The target is a MADF domain-containing protein from an arthropod, and the sequence used here may be a single domain of it. Its binding site is a largely helical surface on which acidic and basic side chains mingle with a few hydrophobic ones. The binder is an antibody Fv.

Target sequence: MEWSSEVIMEFLDLYEGEPVIWNQHHKDRNQVYDAWKRIQNKISIECSLKELKKKKENLMATYRKLAMKVKNSSRSGAGTCEVYKPEWFAYDKMASFLNTVYTPRETKTTEVMVISY

Starting design: VH: EVQLLESGGGLVQPGGSLRLSCAASGFTSSNDIMSWVRQAPGKGLEWVSSIMIGSGSTYYADSVKGRFTISRDNSKNTLYLQMNSLRAEDTAVYYCARDNWGWTPSEESEHVWGQGTTVTVSS VL: QAVLTQPASLSASPGASASLTCTLRSGLSVLRFQIYWYQQKPGSPPQYLLRYQSDSDKQQGSGVPSRFSGSKDASANAGILLISGLQSEDEADYYCMIWRLLRWVFGGGTKLTVL

No binding has been measured: every structure and outcome here comes from a structure prediction model. Numbering is sequential along each chain. Binder residues are labelled heavy or light, and all others belong to the target. Each mutant is built on, and compared with, the running best, initially the starting design.

## Mutant 1: light L101N

Light Leu101, in CDR-L3, rests against Glu6 and Val7, and its backbone hydrogen-bonds to Glu10 and Ser44. Should the binder carry L101N, its affinity is predicted to fall. No reliable pose emerges, though a polar amide is plausibly a poor partner for Val7. Leucine stays.

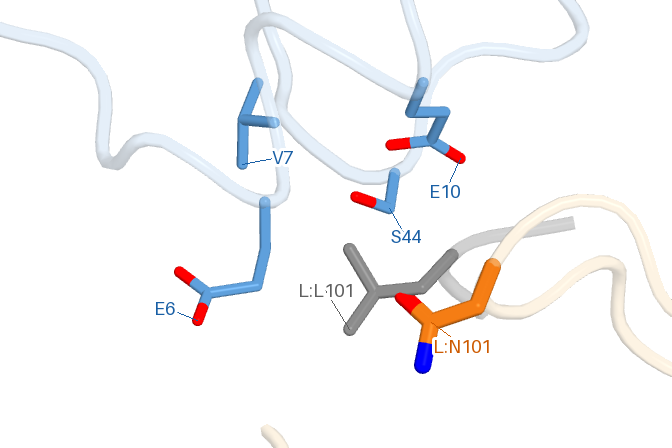
Light L101N, with the old side chain gray, the new one orange, and target Glu6, Val7, Glu10 and Ser44 blue. In every panel, a dashed line is a polar contact in that particular model; some don't hold up in repeat predictions, and the text doesn't count them.

## Mutant 2: heavy S57R

Heavy Ser57, in CDR-H2, hydrogen-bonds to Asp13 and Lys93. For this binder, S57R greatly helps predicted binding and gives a new running best. Arginine forms a salt bridge with Glu16 and a hydrogen bond with Ser96. A long, positive side chain probably suits this acidic patch, despite nearby Lys93.

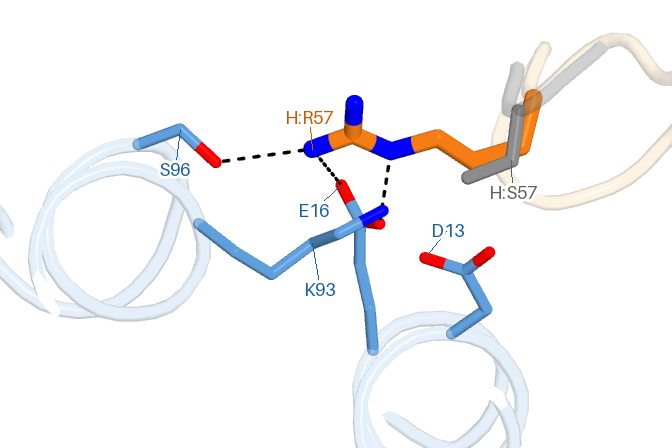
Heavy S57R with target Asp13, Glu16, Lys93 and Ser96.

## Mutant 3: light L102K

Light Leu102, in CDR-L3, lies against Glu10, Asp13 and Leu14, its backbone hydrogen-bonded to Glu10. The computed effect of L102K on binding is unfavorable. The pose changes, leaving lysine against Ser44, perhaps because a charge is poorly accommodated beside Leu14. The mutation is dropped.

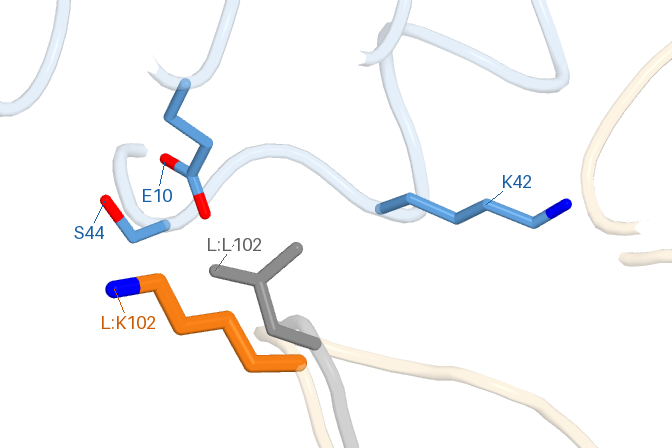
Light L102K, overlaid with the previous binder, beside target Glu10, Lys42 and Ser44.

## Mutant 4: heavy N31D/light L102H

Heavy Asn31, in CDR-H1, grazes Glu18 and Arg38, while light Leu102 covers Leu14. With N31D/L102H, affinity is expected to fall sharply, and neither is kept. In an altered pose, the histidine meets Lys42 and Ser44, and the aspartate just reaches Gly17. Losing the leucine may contribute, but the two effects cannot be separated.

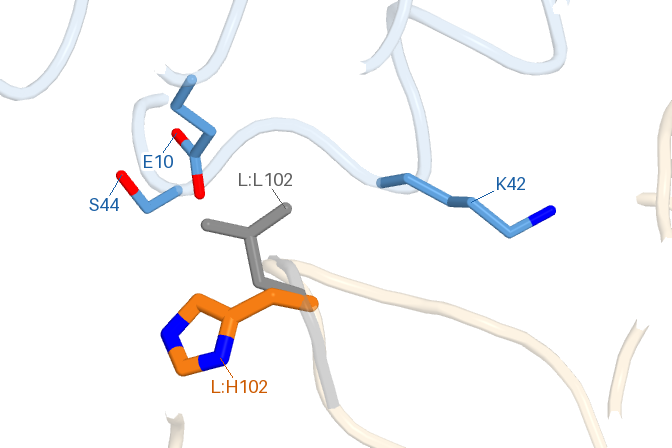
Light L102H, overlaid with the previous binder, beside target Glu10, Lys42 and Ser44.

## Mutant 5: heavy W103T

Heavy Trp103, in CDR-H3, spans Tyr33, Asp34, Lys37, Arg38 and Asn41. W103T is essentially binding-neutral in the model and is not adopted. Threonine retains a hydrogen bond to Asp34 and contact with Lys37, suggesting that the large ring adds little.

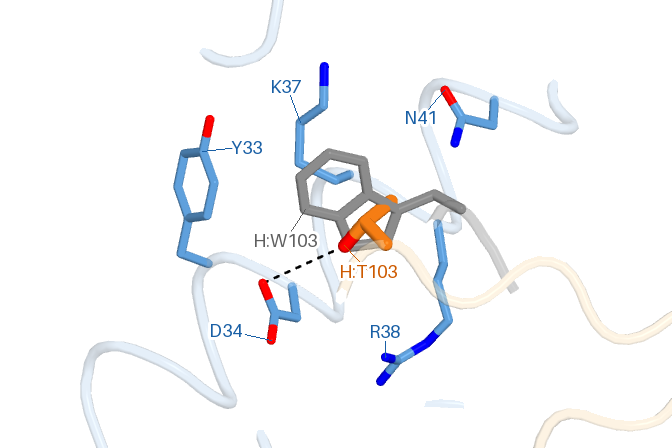
Heavy W103T with target Tyr33, Asp34, Lys37, Arg38 and Asn41.

## Mutant 6: heavy G54N

Heavy Gly54, in CDR-H2, has no persistent target contact. The predicted effect of G54N on binding is negligible, so glycine remains. Asparagine hydrogen-bonds to the Gly17 backbone, which may only repay the cost of shedding water.

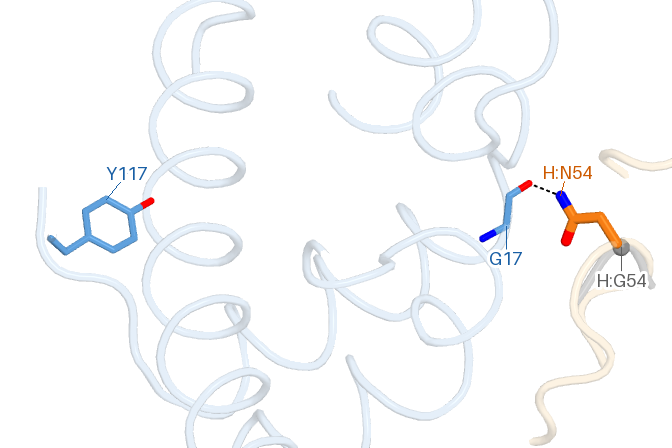
Heavy G54N with target Gly17 and Tyr117.

## Mutant 7: heavy W103F/light R32A

Heavy Trp103 lies along the helix bearing Arg38, and light Arg32, in CDR-L1, hydrogen-bonds to the backbones of Gln40, Ile43 and Ile45. Should the binder carry W103F/R32A, its affinity is expected to hold steady. Phenylalanine merely brushes the target, and alanine loses those bonds while still touching Ile45 and Glu46. Neither original side chain seems essential, but both stay.

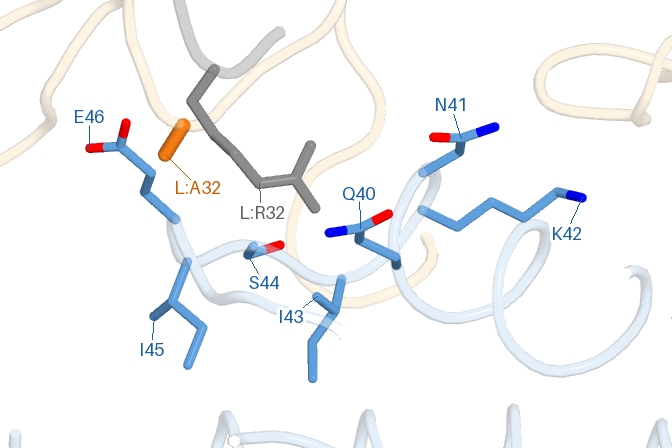
Light R32A with target residues Gln40 through Glu46.

## Mutant 8: heavy S55N

Heavy Ser55, in CDR-H2, sits against Glu16. S55N is predicted to be about binding-neutral and is set aside. Asparagine hydrogen-bonds to the Asp13 backbone, while heavy Arg57 gains a salt bridge to Asp13 but loses packing against Glu16. These changes may roughly cancel.

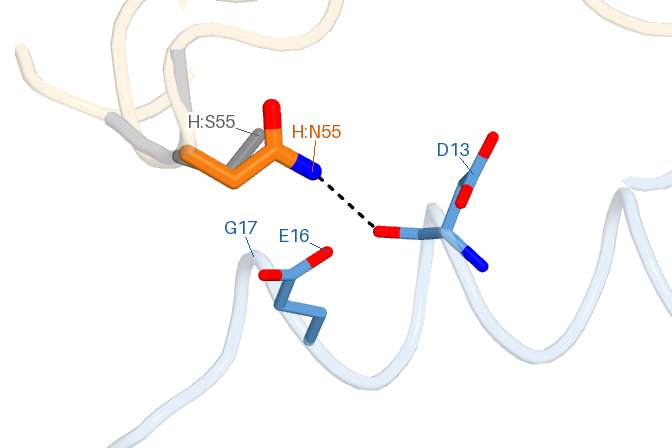
Heavy S55N with target Asp13, Glu16 and Gly17.

## Mutant 9: heavy N31H

Heavy Asn31 makes only glancing contact with Glu18 and Arg38. The modelled effect of N31H on binding is favorable, and this mutant becomes the running best. Histidine hydrogen-bonds to both residues, probably because its ring reaches farther and can both donate and accept.

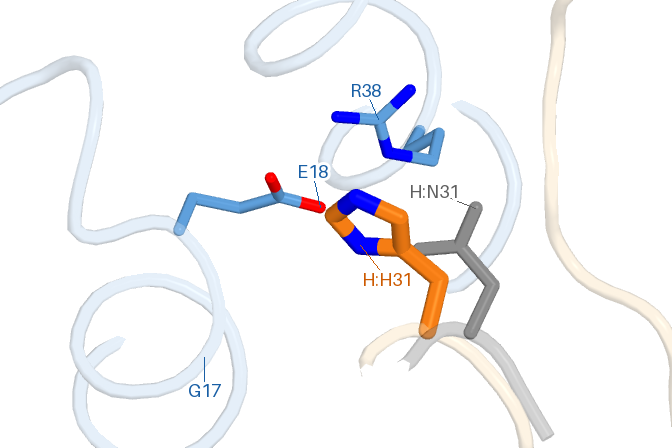
Heavy N31H with target Gly17, Glu18 and Arg38.

## Mutant 10: light Q34H/R100L

Light Gln34, in CDR-L1, skims Asn41, and light Arg100, in CDR-L3, skims Glu10 and Ser44. Q34H/R100L helps predicted binding, and both mutations are carried forward. The new side chains hardly touch the target either. Elsewhere, light Leu101 gains packing against Val7 and Glu10, while heavy Asp99 loses its salt bridge to Lys42. The contacts offer no clear explanation.

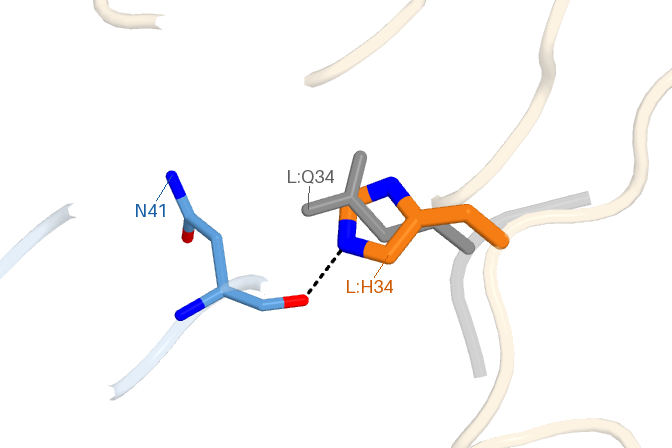
Light Q34H with target Asn41.

## Mutant 11: heavy G102Y/light L102V

Heavy Gly102, in CDR-H3, just reaches Arg38, and light Leu102 contacts Glu10, Asp13 and Leu14. With G102Y/L102V, computed affinity falls steeply, and the pair is discarded. The model cannot place the binder reliably. Tyrosine may crowd its loop, the shorter valine may pack poorly, or both.

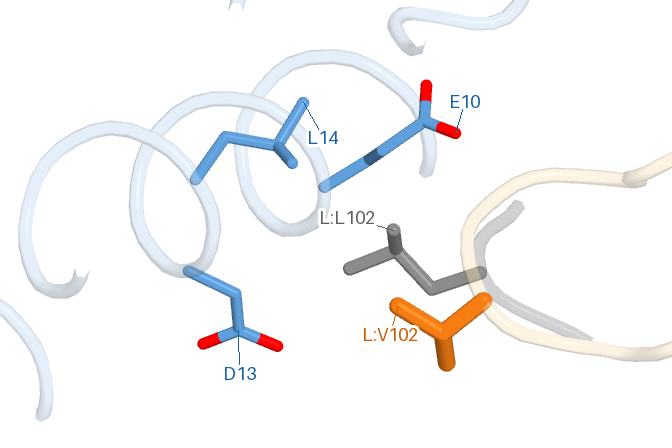
Light L102V, laid onto the earlier pose, with target Glu10, Asp13 and Leu14.

## Mutant 12: heavy G54F/heavy P105G/light Q53K

Heavy Gly54, heavy Pro105 in CDR-H3 and light Gln53 in CDR-L2 all lack lasting target contacts. Together, G54F/P105G/Q53K help modelled binding and join the running best. Phenylalanine lies on Gly17 and Pro19, lysine forms a salt bridge with Glu46, and heavy Asp99 regains Lys42. The new glycine makes no regular contact. Nonpolar burial, charge pairing and loop adjustment could each contribute.

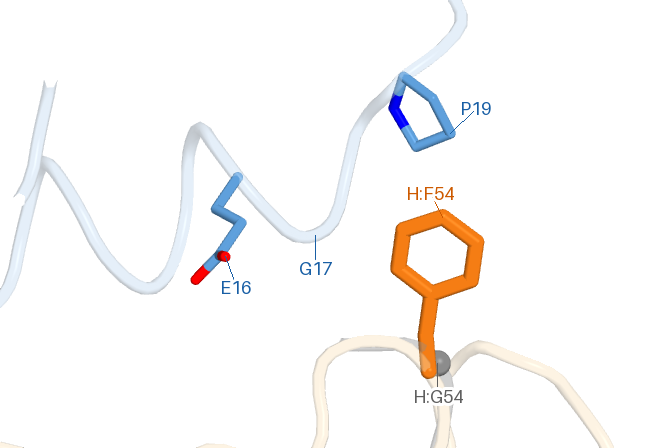
Heavy G54F with target Glu16, Gly17 and Pro19.

## Mutant 13: heavy R57D/heavy Y59N/light R32K

Heavy Arg57 now forms salt bridges with Asp13 and Glu16, nearby heavy Tyr59 hydrogen-bonds to Asp13, and light Arg32 touches Ile45 and Glu46. The expected effect of R57D/Y59N/R32K on binding is unfavorable, and none is kept. Aspartate pairs with Lys93 but faces the negative Asp13 and Glu16, asparagine loses the hydrogen bond, and lysine retains only Glu46. Repulsion is a likely factor, though it is not isolated here.

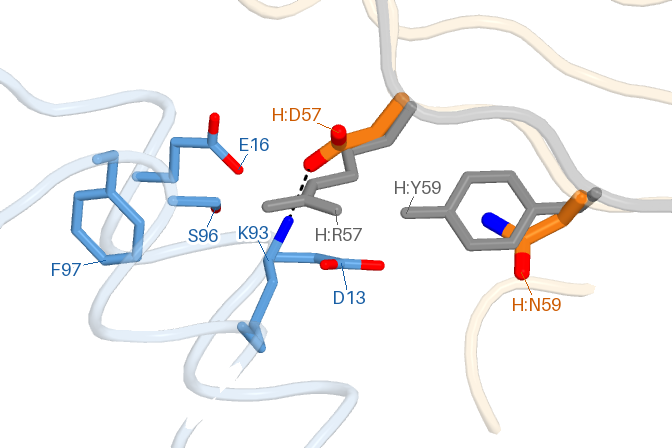
Heavy R57D/Y59N with target Asp13, Glu16, Lys93, Ser96 and Phe97.

## Mutant 14: heavy W101E

Heavy Trp101, in CDR-H3, nestles among Leu14, Gly17, Glu18, Arg38, Ile39 and Lys42. Should the binder carry W101E, its affinity is predicted to fall, so tryptophan stays. Glutamate contacts only Arg38, and heavy His31 loses Glu18. A smaller, charged side chain presumably cannot fill this partly hydrophobic space between helices.

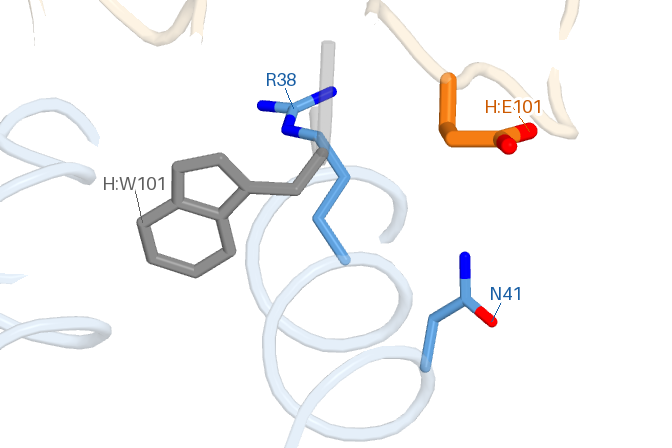
Heavy W101E, overlaid with the previous binder, beside target Arg38 and Asn41.

## Mutant 15: heavy R57K

Heavy Arg57 engages Asp13, Glu16 and Ser96. For this binder, R57K is computed to be roughly binding-neutral, and arginine is retained. Lysine simply rests against Asp13, suggesting that length and positive charge matter more than arginine's particular bonds.

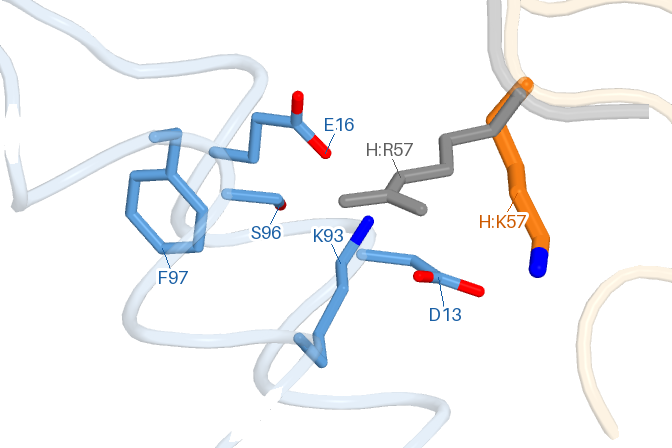
Heavy R57K with target Asp13, Glu16, Lys93, Ser96 and Phe97.

## The final design and what the target wants

The overall best is mutant 12, whose predicted binding is far better than that of the starting design. It carries heavy N31H/G54F/S57R/P105G and light Q34H/Q53K/R100L.

Final design: VH: EVQLLESGGGLVQPGGSLRLSCAASGFTSSHDIMSWVRQAPGKGLEWVSSIMIFSGRTYYADSVKGRFTISRDNSKNTLYLQMNSLRAEDTAVYYCARDNWGWTGSEESEHVWGQGTTVTVSS VL: QAVLTQPASLSASPGASASLTCTLRSGLSVLRFHIYWYQQKPGSPPQYLLRYKSDSDKQQGSGVPSRFSGSKDASANAGILLISGLQSEDEADYYCMIWLLLRWVFGGGTKLTVL

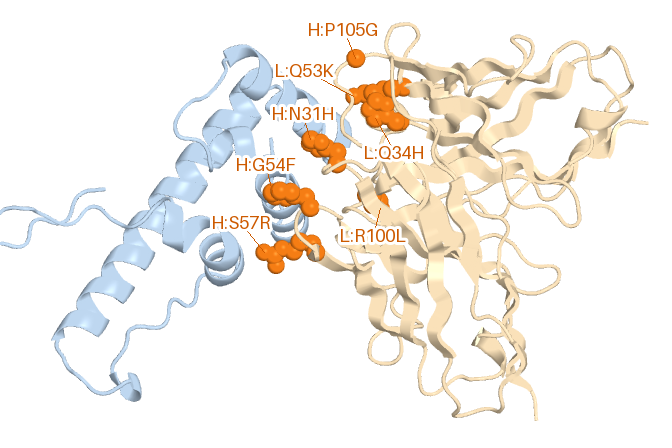
The final complex, with the target pale blue, the binder pale orange, and side chains that differ from the start as orange spheres.

The predictions favor an interface built on three hydrophobic side chains: heavy Trp101 between Leu14 and Ile39, light Leu101 by Val7, and light Leu102 by Leu14. Around them, they favor a long, positive residue at heavy 57, facing Asp13 and Glu16, and histidine at heavy 31 to link Glu18 and Arg38. An aromatic ring at heavy 54, lysine at light 53 and the remaining retained mutations are supported only in combination. Heavy 103 and light 32 tolerate smaller residues, and asparagine's extra hydrogen bond at heavy 54 or 55 brings no evident gain.

The predictions argue against polar or charged replacements for the three hydrophobic anchors and, less certainly, against a negative charge at heavy 57.